Refining a minibinder against a DUF4304 protein

The binder covers a stretch of strands on a bacterial DUF4304 domain-containing protein, along with neighboring loops and part of a helix. This surface mixes aromatic side chains with charged ones. The structures and changes in binding described here are all predictions, and none has been measured.

Target: MNMQNFAQIVLDQFKFLISDYGFKRSKKRKHPWGYEFIFVNNTTGIRITYEYRETFLFIRLYKLVNGELIENSYPIKNNTVLHSFYLDDIVSIRNPKAAMYPLSGYSDDSEFHNKEHGLSLYVSRFAENLKTYAEDVLTGNFELFTELDQIVKKRAKQAR

Starting binder, with 64 residues and three helices at the interface: MSKEEEIKEEKELRAELLFSGFGYVPPNEEILSGELPPEIASVPPSPQKVYERYRDRLQRLKNR

Folding the sequences together gives this model.
């Protein structure tokens, strides 16, 4: 797969962040193994990371702190302040049937493996999920973050 | 594979883990233990599957 072609598909599918939700692209970073895109508006940051060996979009949603994107601290404890959460957890709460998996985890006859348009379709499902299930976060409503915080901290506690 | 090539591939795998958006790359001994670090176990299942595949690659590299 051509990583530059995949990066363009991601930019095309996520341009609605700029046009509809007032985001600006603050960073694009290319690596030998993938791409990272960061979009910000007045309240919210979106970090999209693509790794080409394990085709998957890591999409994190950040509540900005004084207009700045602040990374979570590790290890995660009960008193840790979490500034960001994965789209995957939002989808699991709001429509678990829309959950996405790494591309290699789909069967060979999945529509996502169609040579002509499968990759574009795969990426479009992430974009659709972001818009459909996280629109409140995109517009600066972070009420869901309380529930997400509990889910993440419960998983971190169970791993101990 | 030469020792030099093994060290280079290991560094590339660790860099890919850092790039994957977890924000944390465990020490090799923790990765090779086969258990999920708490930091990785706190993330949703699909990102965890990506980590597990990198762990499997590192294990295969070290078992040669």
């Amino acid at each position: 797969m051509n990583m530059q072609n995949f990066a363009q598909i991601v930019l095309d599918q996520f341009k609605f962040l700029i046009s509809d939700y007032g985001f600006k692209r603050s960073k694009k970073r290319k690596h030998p193994w993938g791409y990272e895109f960061i979009f910000v508006n007045n309240t919210t940051g979106i970090r999209i990371t693509y790794e080409y060996r394990e085709t998957f979009l890591f999409i994190r949603l950040y509540k900005l702190v004084n207009g700045e994107l602040i990374e979570n601290s590790y290890p995660i404890k009960n008193n840790t302040v979490l500034h960001s959460f994965y789209l995957d957890d939002i989808v699991s709460i709001r429509n678990p049937k829309a959950a996405m998996y790494p591309l290699s985890g789909y069967s060979d006859d999945s529509e996502f493996h169609n040579k002509e348009h499968g990759l574009s379709l795969y990426v479009s499902r992430f974009a659709e999920n972001l818009k459909t299930y996280a629109e409140d976060v995109l517009t600066g409503n972070f009420e869901l973050f309380t529930e997400l915080d509990q889910i993440v901290k419960k998983r971190a506690k169970q791993a101990r | 594979m030469s020792k030099e090539e093994e060290i280079k591939e290991e560094k590339e795998l660790r860099a890919e883990l850092l790039f994957s958006g977890f924000g944390y790359v465990p020490p090799n001994e923790e990765i090779l233990s086969g258990e999920l670090p708490p930091e990785i176990a706190s993330v949703p299942p699909s990102p965890q599957k990506v980590y597990e595949r990198y762990r499997d690659r590192l294990q295969r590299l070290k078992n040669r």

Each trial mutates the current lead, initially this starting binder.

In the first trial, A15V, F19I and E39M together are expected to lower affinity sharply. In the lead, A15 touches the target's W33, F19 nestles among target residues including W33, Y35 and Y50, and E39 rests on the target's Y74 and P75. The variant has no reliable bound structure. Two β-branched side chains may suit the first helix poorly, but no mutation is tested alone.

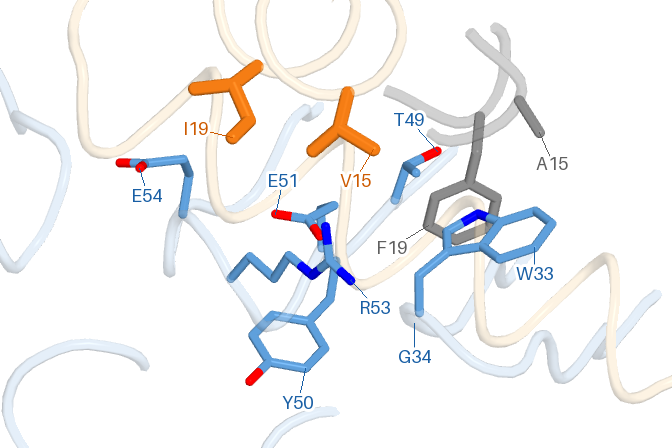
F19I and A15V overlaid on the lead's pose near target W33, Y50 and E51, with old side chains gray, new ones orange and target residues blue. Throughout, dashed lines are the polar contacts of just the one model drawn; the text follows the consensus of the predictions, so the two can differ.

If G21A is introduced, the predicted verdict is severe impairment. The backbone of the binder's G21 hydrogen-bonds to the target's R60 and Y86, and the variant cannot be placed with confidence. Alanine keeps those backbone groups, so the contacts do not explain the loss.

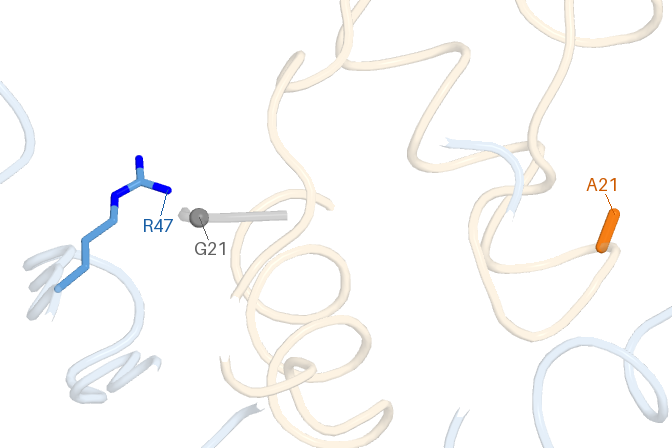
G21A overlaid on the lead's pose, with target R47.

Following E16R and K49I, the modelled complex shows much weaker binding. The binder's E16 forms a salt bridge with the target's R53, and its K49 lies against the target's P102. No dependable pose emerges. Setting arginine opposite arginine is a plausible cause, though K49I may contribute.

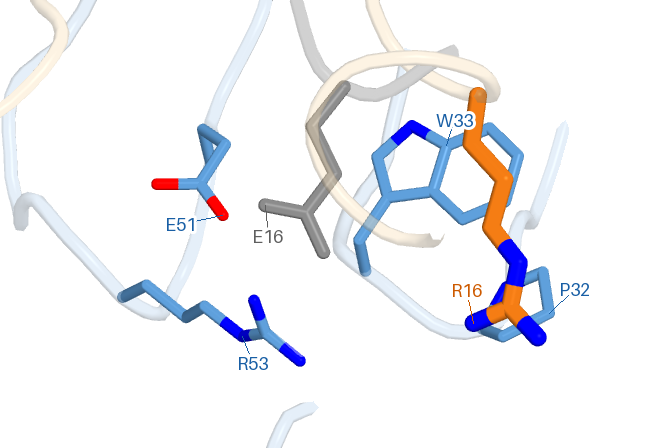
E16R overlaid on the lead's pose, with target W33, E51 and R53.

After E16Y, the binder is predicted to hold the target far more loosely than the current lead does. Its placement is again uncertain. Tyrosine cannot replace the salt bridge to the target's R53, and this single mutation suggests that the starting interface depends on the glutamate.

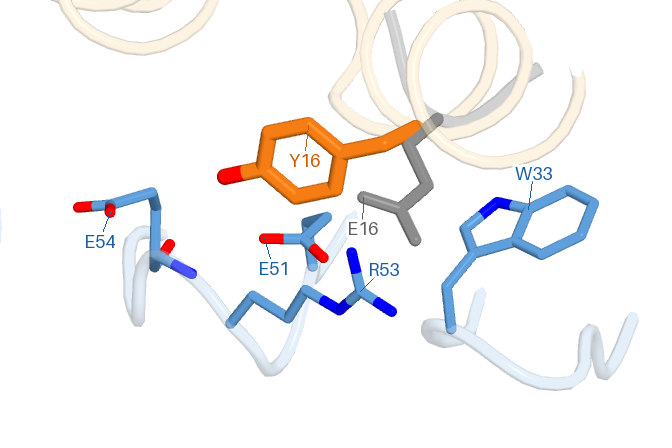
E16Y overlaid on the lead's pose, with target W33, E51 and R53.

Together, L13I and E16S are expected to reduce affinity greatly. The binder's L13 only grazes the target's R53, while E16 pairs with it and leans on the target's W33. No convincing complex forms. Serine is short and neutral, so the missing charge could again matter.

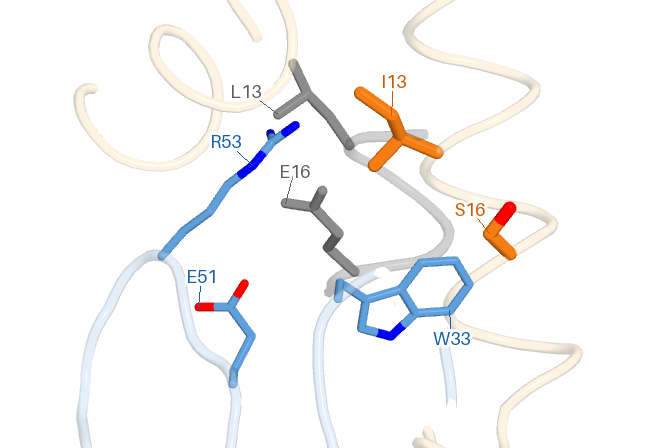
E16S and L13I overlaid on the lead's pose, with target W33, E51 and R53.

With S20G and F22H, the forecast is a large impairment. Both original residues sit against the target's F58, and the variant finds no settled position. Removing one side chain and making the other more polar probably leaves that ring poorly covered.

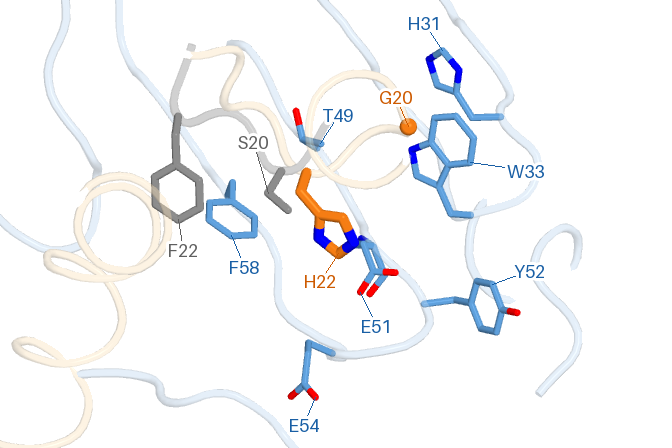
F22H and S20G overlaid on the lead's pose, with target W33, E51 and F58.

Following E16P, F19Y and E39Q, computed binding falls steeply. These positions face the target's R53, W33 and Y74, respectively, but the new contacts cannot be read reliably. Proline removes the salt bridge and tends to break helices, making it a suspect. The starting binder remains the current lead.

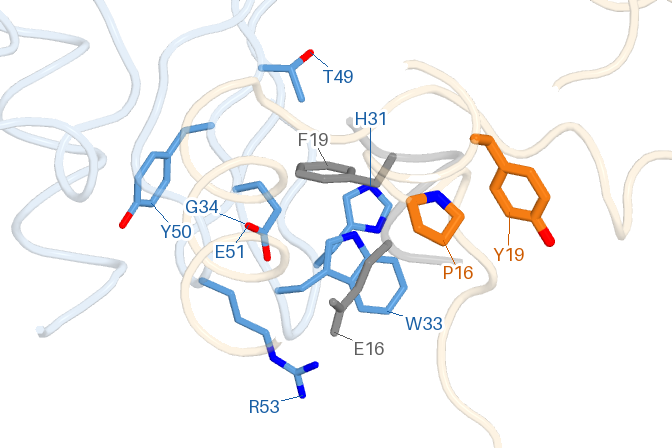
F19Y and E16P overlaid on the lead's pose, with target W33, Y50 and R53.

After S42A, V43L and Y54F, the binder is predicted to grip more tightly than the current lead. A42 still touches the target's A156, L43 still meets the target's Y86, and both keep their backbone hydrogen bonds to the target's R155. F54 gives up tyrosine's hydrogen bond to the target's E51 and has no persistent partner. Leucine may fit Y86 better, but the contacts show no clear source for the gain. All three mutations are carried forward.

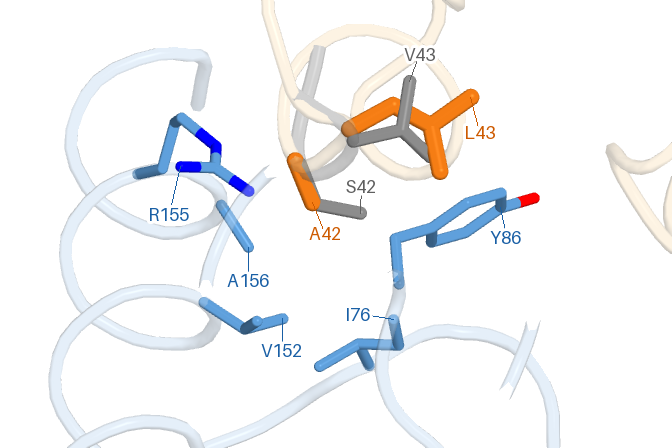
S42A and V43L, with target Y86, R155 and A156.

The combination L18A, G21A and F22I is expected to leave affinity about the same. Position 18 stays off the interface, A21 keeps the backbone bond to the target's Y86, and I22 trades the F58 contact and backbone bond to Y74 for packing on that target tyrosine. G21A is tolerated here, so a mutation's effect evidently depends on the surrounding sequence. The current lead is unchanged.

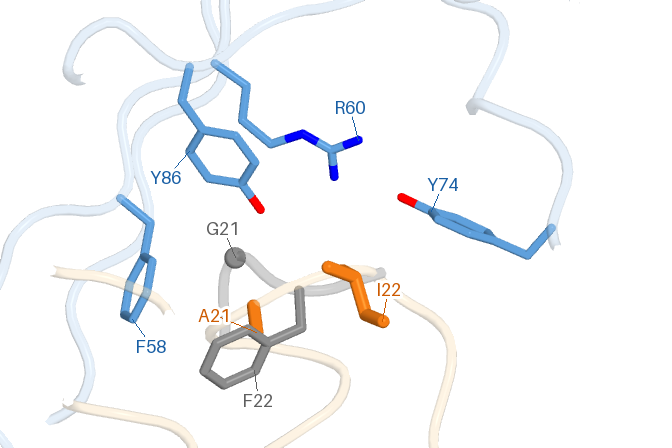
F22I and G21A, with target F58, R60, Y74 and Y86.

If P38K, A41M and L43V are introduced, the predicted result is a major impairment. The binder's P38 and A41 only brush the target helix around A159, and L43 lies on the target's Y86. No trustworthy pose results. The starting binder docks with valine at 43, so the larger side chains at 38 and 41 may share the blame.

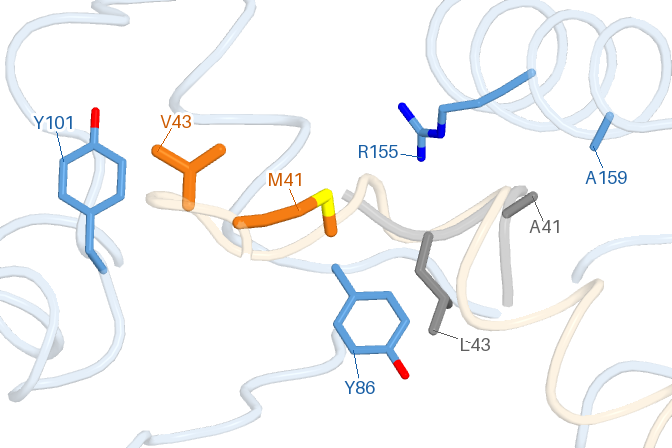
L43V and A41M overlaid on the lead's pose, with target Y86, R155 and A159.

Following S46A and P47E in the third helix, the complex shows improved predicted binding. A46 stays on the target's F56 and exchanges serine's hydrogen bond to the target's M100 backbone for contact with Y101. E47 keeps proline's contacts with the target's F56, F58 and Y86, and also reaches D88. Better packing may outweigh the like charges of E47 and D88, as well as the loss of L43's backbone bond to the target's R155. This variant becomes the current lead.

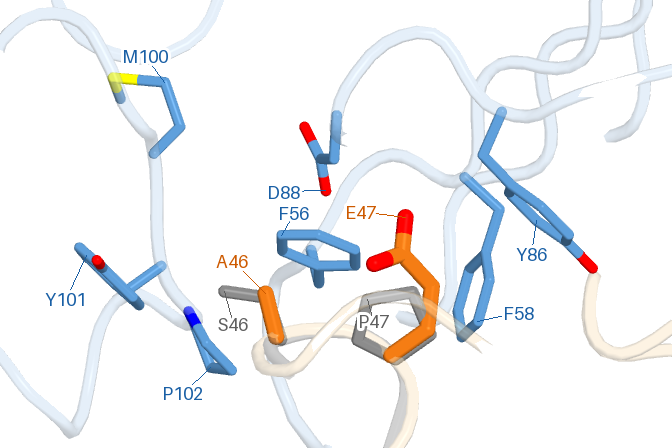
P47E and S46A, with target F56, F58, Y86, D88 and Y101.

After S20L and V50Y, the binder is expected to hold on more loosely than the current lead. L20 reaches the target's E51 and F58, where serine made little contact. Y50 hydrogen-bonds to the same E51 but loses valine's contact with the target's P102, and the binder's G21 and F54 lose contacts too. The added bulk may displace its neighbors.

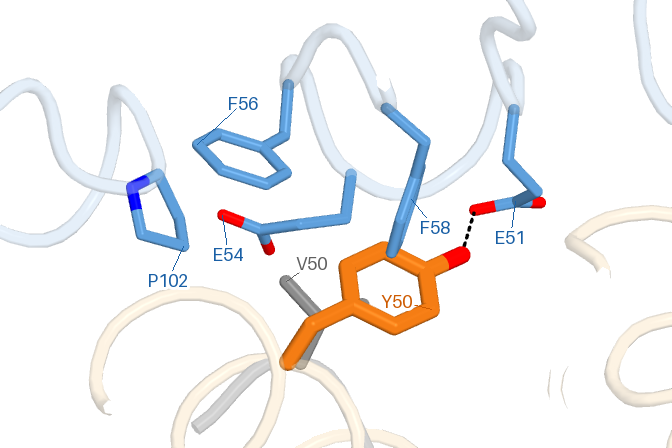
V50Y, with target E51, E54, F56, F58 and P102.

The pair E47K and V50I is expected to lower affinity greatly. Lysine might seem a natural partner for the target's D88, yet K47 retains only the target's F58. I50 loses the target's F56 and P102, and A46 leaves the target's Y101. The third helix appears to sit less snugly, though either mutation could be responsible.

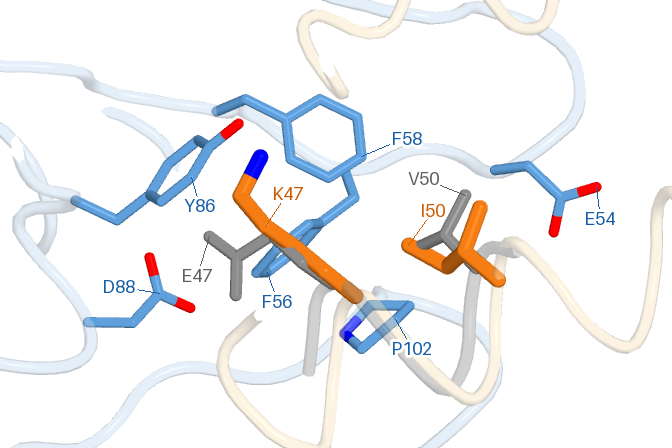
E47K and V50I, with target F56, F58, D88 and P102.

If G21L is introduced, the predicted verdict is improvement. Leucine adds a hydrophobic side chain against the target's F58, and the backbone hydrogen bond switches from the target's Y86 to R60. The first helix also seems to shift: its A15 and E16 leave the target's W33, L13 meets the target's P32 and R53, and E10 forms a salt bridge with that arginine. Both the new packing and the shift may help. L21 joins the current lead.

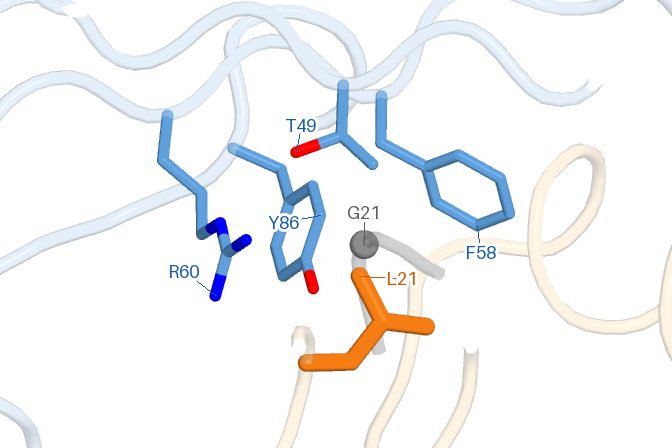
G21L, with target T49, F58, R60 and Y86.

Following Y24M, L43R and R53E in the binder, modelled binding is much impaired. M24 loses tyrosine's packing and hydrogen bond with the target's Y74. R43 leaves the target's Y86 and lies against the positive R155, while E53 faces the target's negative E54. A lost aromatic contact and two like-charge pairings offer several plausible causes.

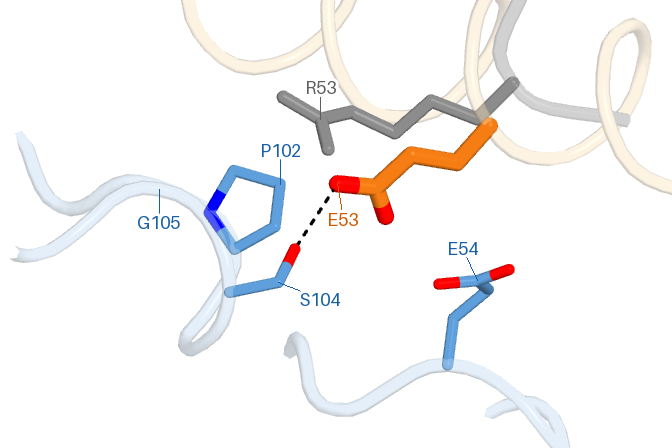
R53E, with target E54, P102 and S104.

After E39F and V50S, the predicted hold is far looser than the current lead's. F39 makes no lasting contact where glutamate lay on the target's Y74 and P75. S50 keeps the target's F58 but loses E54, F56 and P102, probably because it is too small and polar for the site.

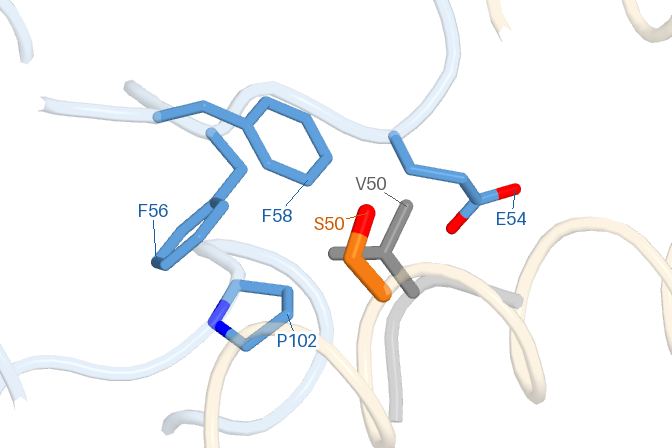
V50S, with target E54, F56, F58 and P102.

On its own, L43A is expected to cut affinity sharply. Alanine preserves the backbone bond to the target's R155 but no longer reaches Y86, and the binder's Y24 and E39 lose contacts with the target's Y74 and P75. The hydrophobic side chain therefore seems to help seat this whole region.

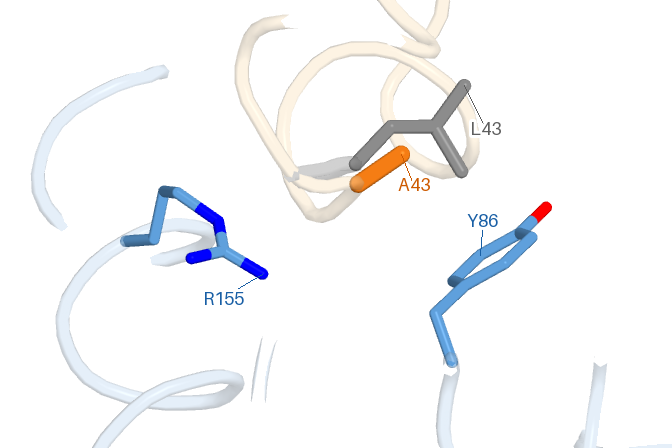
L43A, with target Y86 and R155.

The best design overall carries G21L, S42A, V43L, S46A, P47E and Y54F. It has a confidently modelled interface and is predicted to bind far better than the starting binder.

Final binder: MSKEEEIKEEKELRAELLFSLFGYVPPNEEILSGELPPEIAALPPAEQKVYERFRDRLQRLKNR

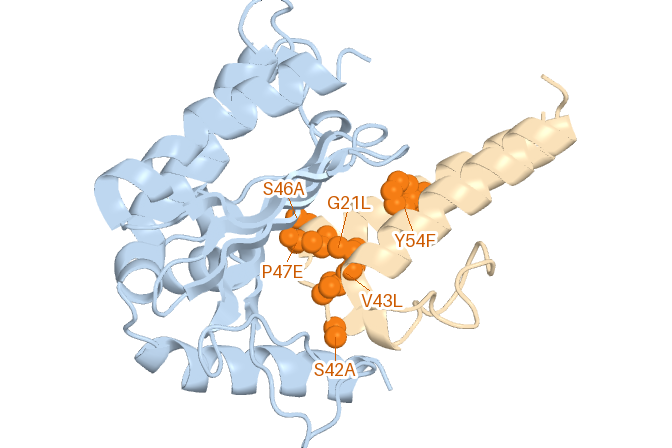
The final complex, with the target pale blue, the binder pale orange and the side chains that differ from the start as orange spheres.

The predictions favor a binder that covers the target's aromatic patch of F56, F58 and Y86 with well-fitted side chains. Leucines at binder positions 21 and 43 have the clearest support, since each position is tested alone. Evidence from combined mutations favors alanine at 46, glutamate at 47 and valine at 50, where larger and smaller replacements all appear in variants predicted to bind more weakly.

Around that patch, the models favor keeping the binder's Y24 and E39 against the target's Y74 and P75, and the backbone at 42 and 43 within reach of the target's R155. They also favor an acidic partner for the target's R53, supplied first by the binder's E16 and finally by E10. The changes they discourage are shrinking position 43 to alanine and, less certainly, placing arginine beside the target's R53 or R155 or glutamate at binder position 53. Charge alone is an incomplete guide, because the binder's E47 is tolerated beside the target's D88 while it packs against the aromatic rings.